# Shaping a minibinder against a But2 domain protein

The target is the ubiquitin 3 binding protein But2 C-terminal domain-containing protein from Xylariomycetidae.

Target sequence: MHFTLLLPFLAPALLANPLPSSQERNGNQEPDSSGGPASMPHISSVSYSGTGCPSSAPGVVRSGGFAEPAFRLGEFEARVPDGAQTEHCQVHVQAAGASPGWQLGLESVTVRGHVVLDPGAAVDYYVTSFFSQDADRTVTIKGTIPNDGDGRLDRDVASTTRIPGSNIVWGPCTREGSGGDVGLLNVNFRVALQTGGGDKYAYFGRGGVDNALPAESWTYAWRRC

Starting binder, the first template: GEQAIIVITVFLDQPSKEKLIEAIEKAKKMSEKLKKIKKNNPDVLSYKEVKADNFVYWVLIIKSPNSPAVEQAKSAAKELGADVFSFVSKK

Backbone model:
């Protein structure tokens, strides 16, 4: 003797899906939307290395405060033929005075410069950031400025590369005992000219109507520890 | 006290196969020299070798700016033509 129980069907389509847990701490990788410490740090030192900003004579004109630093790079030039096919500048920043309980991360870099590119040539550029205190954590973002047209490209460019929030590399927690130190931030800016092995001209550097220096400027993100 | 921080870099995104081979050999020799410096100098508090997509870098944190390890690391980088920078940290 078998008994079959008929259960009434309820329309389950109106049952809410479980929301993702609000306690999920993806925020360890994500910026804090509150905008950072109550007291912002100040730059305590900036140093340079690389052939595009040599440490003994960097040729860098710095502007802006801690929050949006900008670097005009007087020694930064890449050229093919008859020059350096690659160029790089490392900027090393220390800052202190931040309210405790926060971590700094590089959020974006805006690159400016003059390009001259034969058809089929390109400028590849790379932005890499890491803190010396946690050097195993690195992020590299790549951009490309191609000449896909039929004639020589000769113009000023500006390109912003944003580090996705989940990929931001974070500095040490700021502490009163360290004077609100954000860590030693290293940002590497590198260009590599791509010509496909042909006899093509490619250039990134100073130029344009104002003969402006190539430049990089940064924005930061903050998260709570 | 004060610590020294040394950052050394070798780029691998080279325009030709010949230049790429040279960069890989430079990075290998750099690694060997820095590992020896670490082994021979207890003042080296932290040693990190990191292989990123387009470069290799090393960060050494050294107990004192006056440690012989500081000049040994800088000299090794200069000998091999690697990019090198040193800082004094107040931690």
């Amino acid at each position: 003797m078998h008994f079959t129980l008929l259960l009434p069907f309820l329309a389950p389509a109106l049952l809410a899906n479980p929301l993702p847990s609000s306690q999920e701490r993806n925020g360890n990788q994500e910026p804090d939307s509150s905008g950072g410490p109550a007291s912002m740090p100040h730059i305590s030192s900036v140093s340079y290395s690389g052939t595009g900003c040599p440490s003994s004579a960097p040729g860098v004109v710095r502007s802006g405060g801690f929050a949006e630093p900008a670097f005009r790079l007087g020694e930064f030039e890449a050229r093919v033929p008859d020059g350096a096919q690659t160029e790089h500048c490392q900027v090393h920043v220390q800052a202190a005075g931040a309210s405790p309980g926060w971590q700094l991360g590089l959020e974006s870099v805006t690159v400016r410069g003059h390009v001259v590119l034969d058809p089929g040539a390109a400028v590849d550029y790379y932005v890499t950031s890491f803190f010396s205190q946690d050097a195993d954590r690195t992020v590299t973002i790549k951009g490309t400025i191609p000449n896909d047209g039929d004639g020589r490209l000769d113009r000023d460019v500006a390109s912003t590369t944003r580090i996705p929030g989940s990929n931001i590399v974070w500095g040490p927690c700021t502490r009163e005992g360290s004077g609100g130190d954000v860590g030693l931030l290293n940002v590497n800016f590198r260009v590599a000219l791509q010509t496909g092995g042909g006899d093509k001209y490619a250039y990134f550097g100073r130029g344009g109507v104002d003969n402006a220096l190539p430049a990089e400027s940064w924005t930061y993100a903050w998260r709570r520890c | 006290g004060e610590q020294a921080i040394i950052v050394i870099t070798v780029f691998l995104d080279q325009p030709s196969k010949e230049k790429l081979i040279e960069a890989i050999e430079k990075a290998k020799k750099m690694s060997e020299k820095l590992k020896k410096i670490k082994k021979n100098n207890p003042d080296v508090l932290s040693y990190k070798e990191v292989k990123a997509d387009n470069f290799v870098y090393w960060v050494l944190i050294i107990k004192s700016p006056n440690s012989p390890a500081v000049e040994q690391a800088k000299s090794a980088a200069k000998e091999l033509g690697a990019d090198v920078f040193s800082f004094v940290s107040k931690k």

Every structure here is predicted, and each effect on binding is a computational judgement of the modelled interface rather than a measurement.

## Strands 1 and 4 and a nearby loop

What happens when V7Y puts a large aromatic side chain on the binder's first strand?

Result: Predicted binding is reduced, and the template stays. Like the valine before it, binder Tyr7 rests against target Phe130, but the binder settles in a different position. Its Thr9 loses a hydrogen bond to target Gln90, and packing against target Arg190 and Ala135 is lost. The ring probably needs more room than this spot offers.

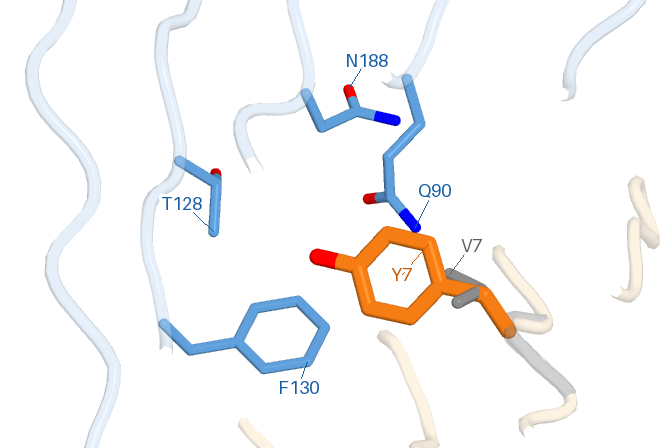
V7Y is shown near target Gln90 and Phe130, with the old binder laid onto the new pose, the old side chain gray, the new one orange and target residues blue. In every panel, a dashed line is a polar contact in that particular model; the discussion ignores those that don't recur across predictions.

What if D13N removes a charge from the loop after strand 1, while F85V shrinks a side chain on strand 4?

Result: Predicted binding is greatly improved, and this design becomes the template. Binder Asp13 had a salt bridge and a backbone hydrogen bond with target Arg190. Neutral Asn13 lies against target Thr86 instead, and binder Asp53 takes over the salt bridge. Binder Val85 keeps the phenylalanine's contact with target His92 but leaves target Ser47.

Farther along strand 4, the binder's Val88 backbone now hydrogen-bonds to target Gln94, and its Ser89 to target Asp181. The smaller valine may let the strand seat better, though neither mutation can be credited alone.

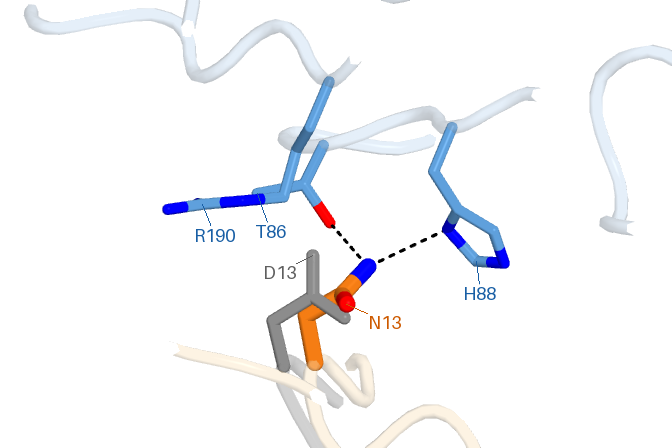
D13N is shown near target Thr86, His88 and Arg190, with the old binder laid onto the new pose.

How does strand 4 respond to a charge reversal, D83R, combined with the loss of a ring, F87I?

Result: The design underperforms in silico by a wide margin and is set aside. Binder Asp83 sat against target Ser49, whereas Arg83 only grazes target Ser49, Gly50 and Thr51, and the binder moves on the surface. Binder Ile87 keeps the phenylalanine's partners, target His92, Gln94 and Leu184. That makes the long, positive arginine the likelier cause, although the two mutations are not separated.

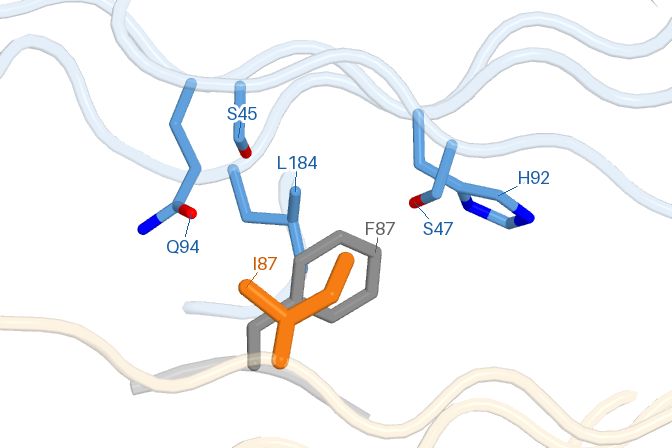
F87I is shown with target His92, Gln94 and Leu184.

## Strands 2 and 3, their connecting loop and the binder's tail

Can D53Y, which swaps an acid for an aromatic ring in the loop before strand 3, make a difference?

Result: Predicted binding is essentially unchanged, so the template keeps Asp53. The salt bridge to target Arg190 disappears. In a repositioned binder, Tyr53 hydrogen-bonds to that arginine through its backbone and lies against target Pro18, Tyr126 and Thr140. The new contacts plausibly make up for the lost charge pair.

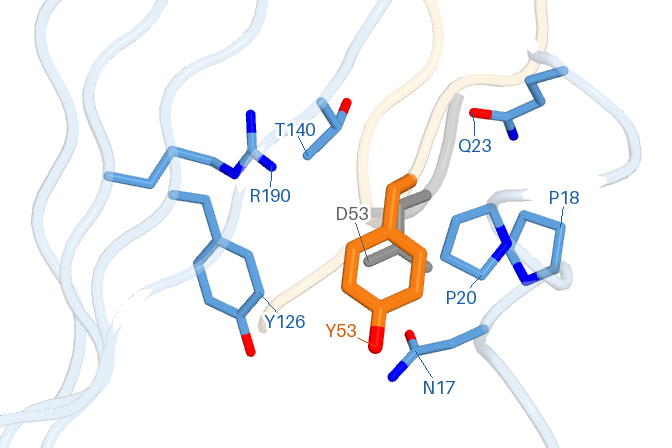
D53Y is shown near target Pro18, Tyr126, Thr140 and Arg190, with the old binder laid onto the new pose.

What follows from N54G in the same loop, together with K91N at the binder's C-terminus?

Result: The predicted effect is positive, and both mutations join the template. Binder Asn54 leaned on target Arg190, which Gly54 hardly reaches. However, the binder's Asp53 gains a backbone hydrogen bond to that arginine, and its Asn13 now touches it too. At the tail, binder Lys91 only brushed target Arg175, while Asn91 makes a backbone hydrogen bond to it. Glycine may ease the turn, and removing lysine may relieve repulsion between positive charges; either could account for the gain.

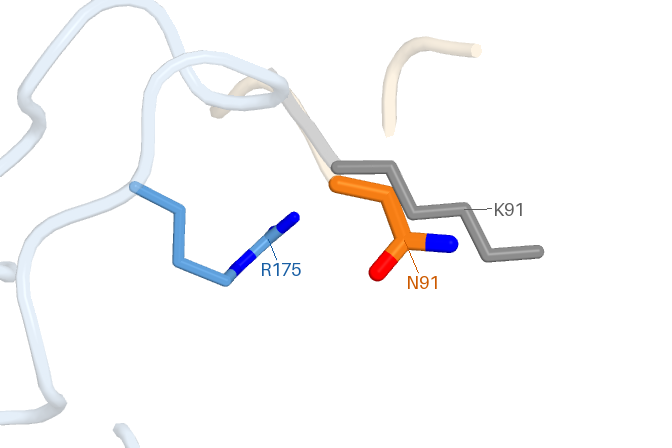
K91N is shown beside target Arg175.

What does a larger ring on strand 3, F55W, do?

Result: It is expected to hurt binding, and the template keeps Phe55. Binder Trp55 retains the contacts with target Thr128 and Asn188 and adds target Phe130. Elsewhere, binder Tyr57 loses its hydrogen bond to target Thr138, and binder Asn13 leaves target Arg190. The bulky indole seems to gain its extra contact by unsettling others.

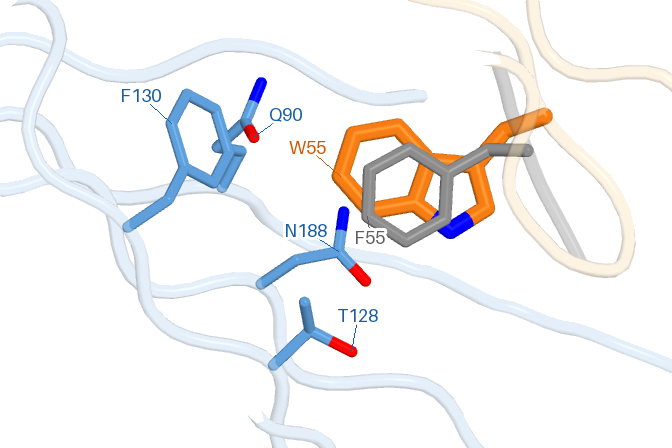
F55W is shown among target Thr128, Phe130 and Asn188.

Suppose A52N on strand 2 and F87Y on strand 4 each add a polar group: how does the design fare?

Result: It underperforms the template in silico, and neither mutation is kept. Binder Ala52 scarcely met target Thr128 and Thr138, while Asn52 hydrogen-bonds to target Thr140. Binder Tyr87 bonds to target Ser47 and stays against His92 and Leu184, but leaves Gln94. Meanwhile, binder Tyr57 trades its hydrogen bond to target Thr138 for simple contact, and binder Asn13 loses target Arg190. New hydrogen bonds need not give a net gain, since polar groups must shed water to form them.

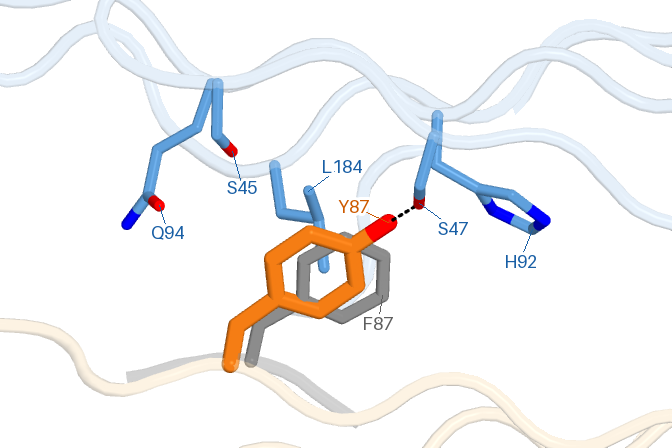
F87Y is shown with target Ser47, His92, Gln94 and Leu184.

What if F55L and Y57Q replace two aromatic residues on strand 3?

Result: Predicted binding is sharply reduced, and the template stands. Binder Leu55 holds target Asn188 but no longer reaches Thr128. Binder Gln57 still touches target Phe130 and bonds to Gln90, but lacks the tyrosine's hydrogen bonds to target Thr138 and the Ala135 backbone. Binder Val50 moves from target Asp136 to Phe130 and Ala135. The two rings probably cover this part of the target better than smaller, flexible side chains, though their separate shares are unknown.

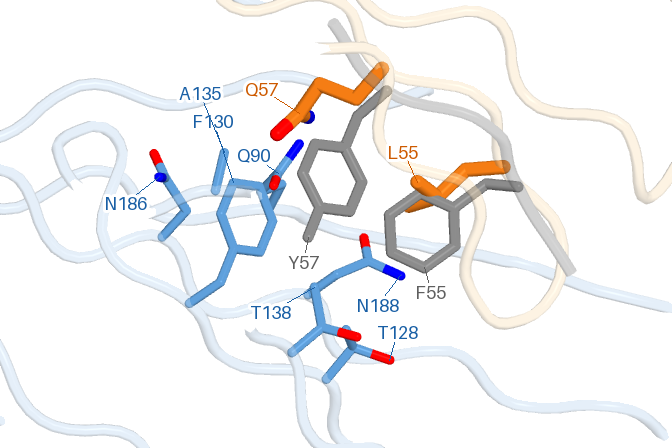
Y57Q and F55L are shown with target Gln90, Thr128, Phe130, Ala135, Thr138 and Asn188.

## Strand 1 and the loop that follows it

Does lengthening the loop's amide by one carbon, N13Q, matter?

Result: The predicted effect is neutral, and the template retains Asn13. Binder Gln13 stays against target Thr86 and hydrogen-bonds to target Arg190, which the asparagine simply touched. Binder Phe11 also gains contact with both. The loop appears to accommodate either amide.

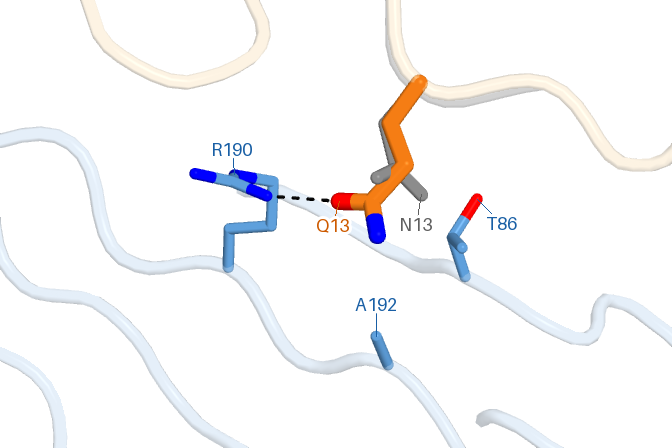
N13Q is shown near target Thr86 and Arg190.

What happens when F11D exchanges a hydrophobic ring on strand 1 for a short acid?

Result: The design outperforms the template in silico and replaces it. Binder Phe11 lay against target Gly50 and His88; Asp11 keeps the histidine contact and adds a hydrogen bond to it. Binder Phe55 now reaches the same histidine, binder Val7 meets target His92, and binder Val50 moves from target Asp136 to Ala135.

There are losses too: binder Asn13 leaves target Thr86, and binder Asp53 gives up its backbone bond to target Arg190. A carboxylate is a natural hydrogen-bond partner for histidine, which may explain the net gain, along with the repacking around it.

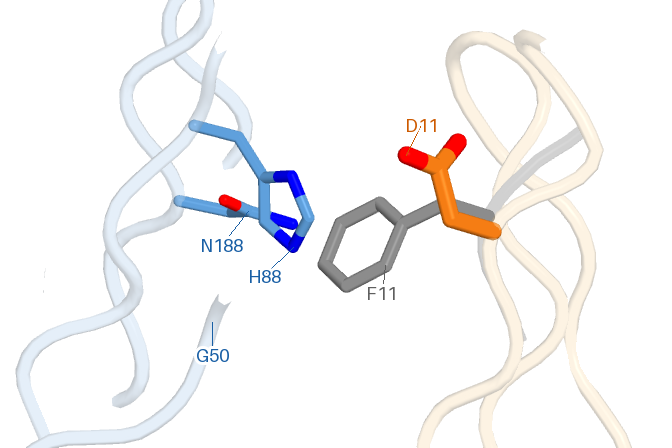
F11D is shown with target Gly50, His88 and Asn188.

How about T9H, which places an imidazole ring two positions earlier on that strand?

Result: Predicted binding stays about level, so the template keeps Thr9. Binder His9 preserves the threonine's hydrogen bond to target Gln90, adds one to target His88 and touches target Ser49. Binder Asp83 also gains bonds to target Ser55 and the Gly50 backbone. The contacts do not explain why these additions bring no benefit.

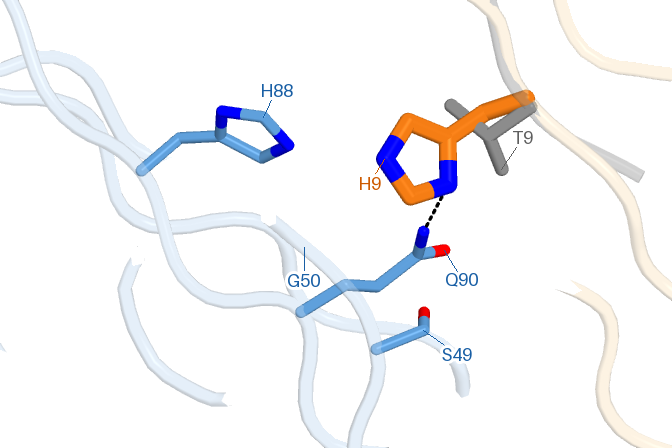
T9H is shown among target Ser49, His88 and Gln90.

## The surface around target Leu184

What does F87Y do by itself on the current template?

Result: It is expected neither to help nor to hurt, and is not carried forward. Binder Tyr87 keeps the phenylalanine's contacts with target His92, Gln94 and Leu184 and adds a hydrogen bond to target Ser47. This suggests that A52N was behind the earlier paired loss, although the template has changed since then.

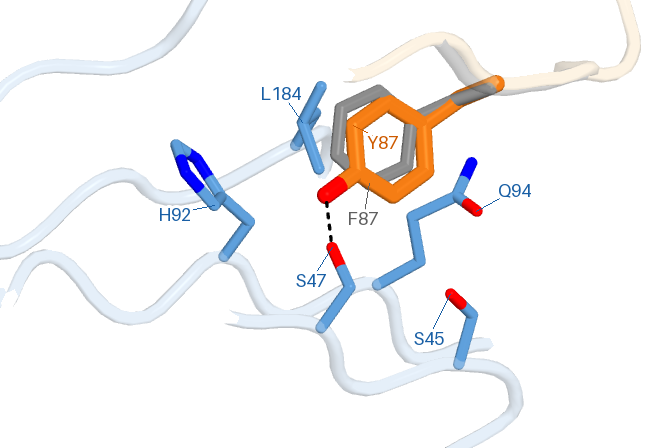
F87Y is shown beside target Ser47, His92, Gln94 and Leu184.

What if I5Q makes the start of strand 1 more polar?

Result: The design performs about as well as the template in silico, and binder Ile5 stays. The isoleucine touches target Ser132 and Leu184. Glutamine keeps the leucine contact and hydrogen-bonds to target Gln133. Binder Val59 gains target Phe130, while binder Ser89 loses its bond to target Asp181, so the changes may simply cancel.

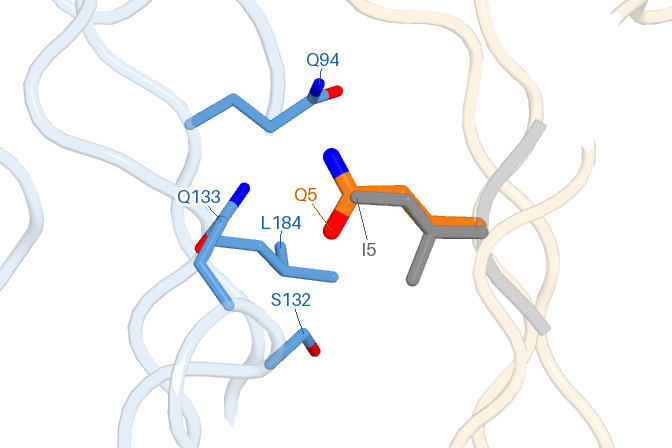
I5Q is shown near target Ser132, Gln133 and Leu184.

How do S64D, in the loop after strand 3, and F87H act together?

Result: Predicted binding is about the same, and the template is retained. Binder position 64 makes no lasting contact with the target as either serine or aspartate. Binder His87 gives up target His92 and Gln94, keeps Leu184, and hydrogen-bonds to target Ser45 and Ser47. Binder Val85 also reaches target Ser47, while binder Ser89 loses its bond to target Asp181. Polar contacts with the serines seem able to substitute for some packing.

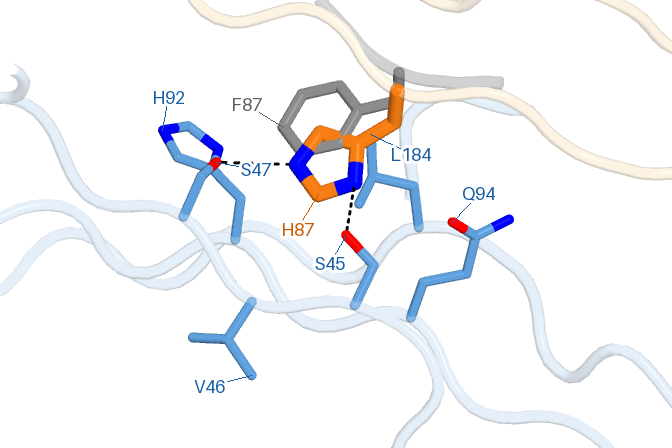
F87H is shown with target Ser45, Ser47, His92 and Leu184.

And if F87N replaces that ring with a small amide?

Result: No real change in binding is predicted, and the template keeps Phe87. Binder Asn87 loses target His92 but still touches Leu184, and it hydrogen-bonds to target Ser45 and Gln94. An aromatic ring therefore appears optional at this partly polar site.

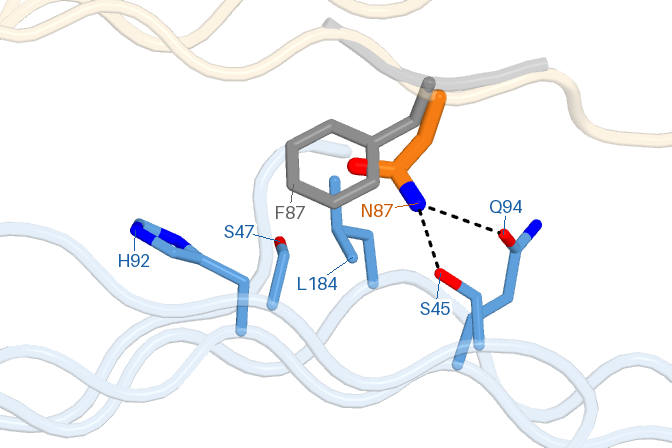
F87N is shown near target Ser45, Gln94 and Leu184.

What comes of pairing a longer amide there, F87Q, with V59R on strand 3?

Result: The predicted effect is strongly negative, and both mutations are dropped. Binder Gln87 bonds to target Ser45 and keeps Leu184, while losing His92 and Gln94. Binder Arg59 retains the valine's contacts with target Ser132 and Ala135 and adds hydrogen bonds to the target backbone at Ser132 and Gln133. Yet binder Val7 parts from target His92, and binder Lys48 from target Ala135. Since position 87 tolerates other polar residues, the arginine's bulk or charge is the likelier cause, though it is not tested alone.

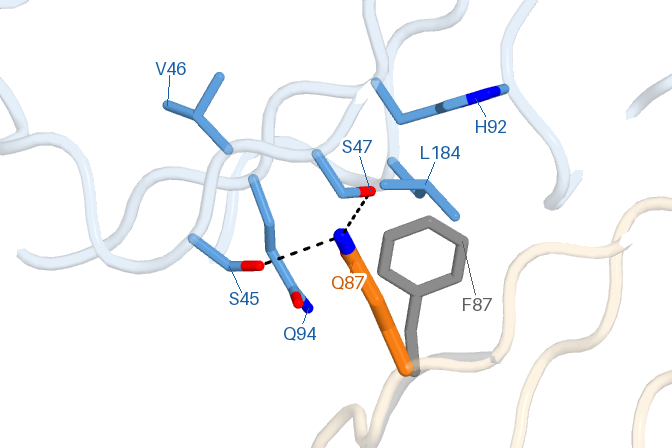
F87Q is shown among target Ser45, His92, Gln94 and Leu184.

## The whole interface

The best design carries F11D, D13N, N54G, F85V and K91N, and its predicted binding is far better than that of the starting binder.

Final sequence: GEQAIIVITVDLNQPSKEKLIEAIEKAKKMSEKLKKIKKNNPDVLSYKEVKADGFVYWVLIIKSPNSPAVEQAKSAAKELGADVVSFVSKN

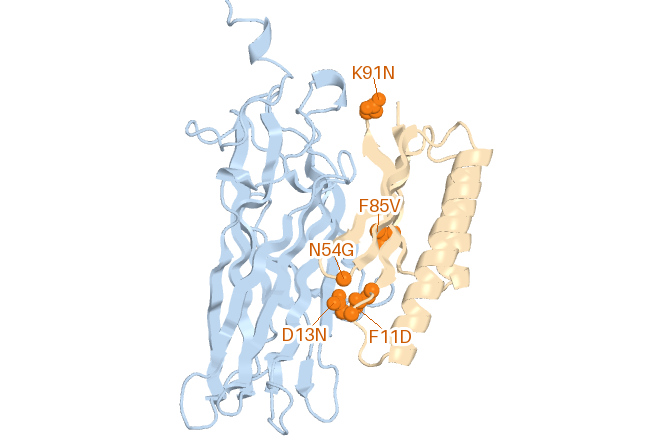
The final complex is shown with the target pale blue, the binder pale orange and the side chains that differ from the start as orange spheres.

What does this target want from a binder? The predictions favor a sheet with aromatic residues on strand 3: binder Phe55 against target His88, Asn188 and Arg190, and binder Tyr57 against target Phe130 with a hydrogen bond to Asn188. Around them they favor compact hydrophobic side chains, with binder Val7 and Val85 at target His92 and binder Val59 at target Ser132 and Ala135.

Among polar contacts, the clearest preference is for aspartate over phenylalanine at binder position 11, facing target His88. The favored design also pairs binder Thr9 with target Gln90, binder Asp53 with target Arg190 and binder Lys48 with target Asp136. Its Val88 backbone and Ser89 bond to target Gln94 and Asp181, respectively. Binder Asn13 with Val85, and Gly54 with Asn91, are supported as pairs. Binder positions 5, 9, 13 and 53 each accept an alternative, and position 87 accepts several rings or a small amide, all touching target Leu184.

The predictions argue against enlarging binder Val7 to tyrosine or Phe55 to tryptophan, and against removing both rings at 55 and 57. Less directly, they disfavor arginine at binder position 59 or 83 and asparagine at 52. Overall, they favor side chains sized to fit the surface, and extra hydrogen bonds alone often bring no predicted gain.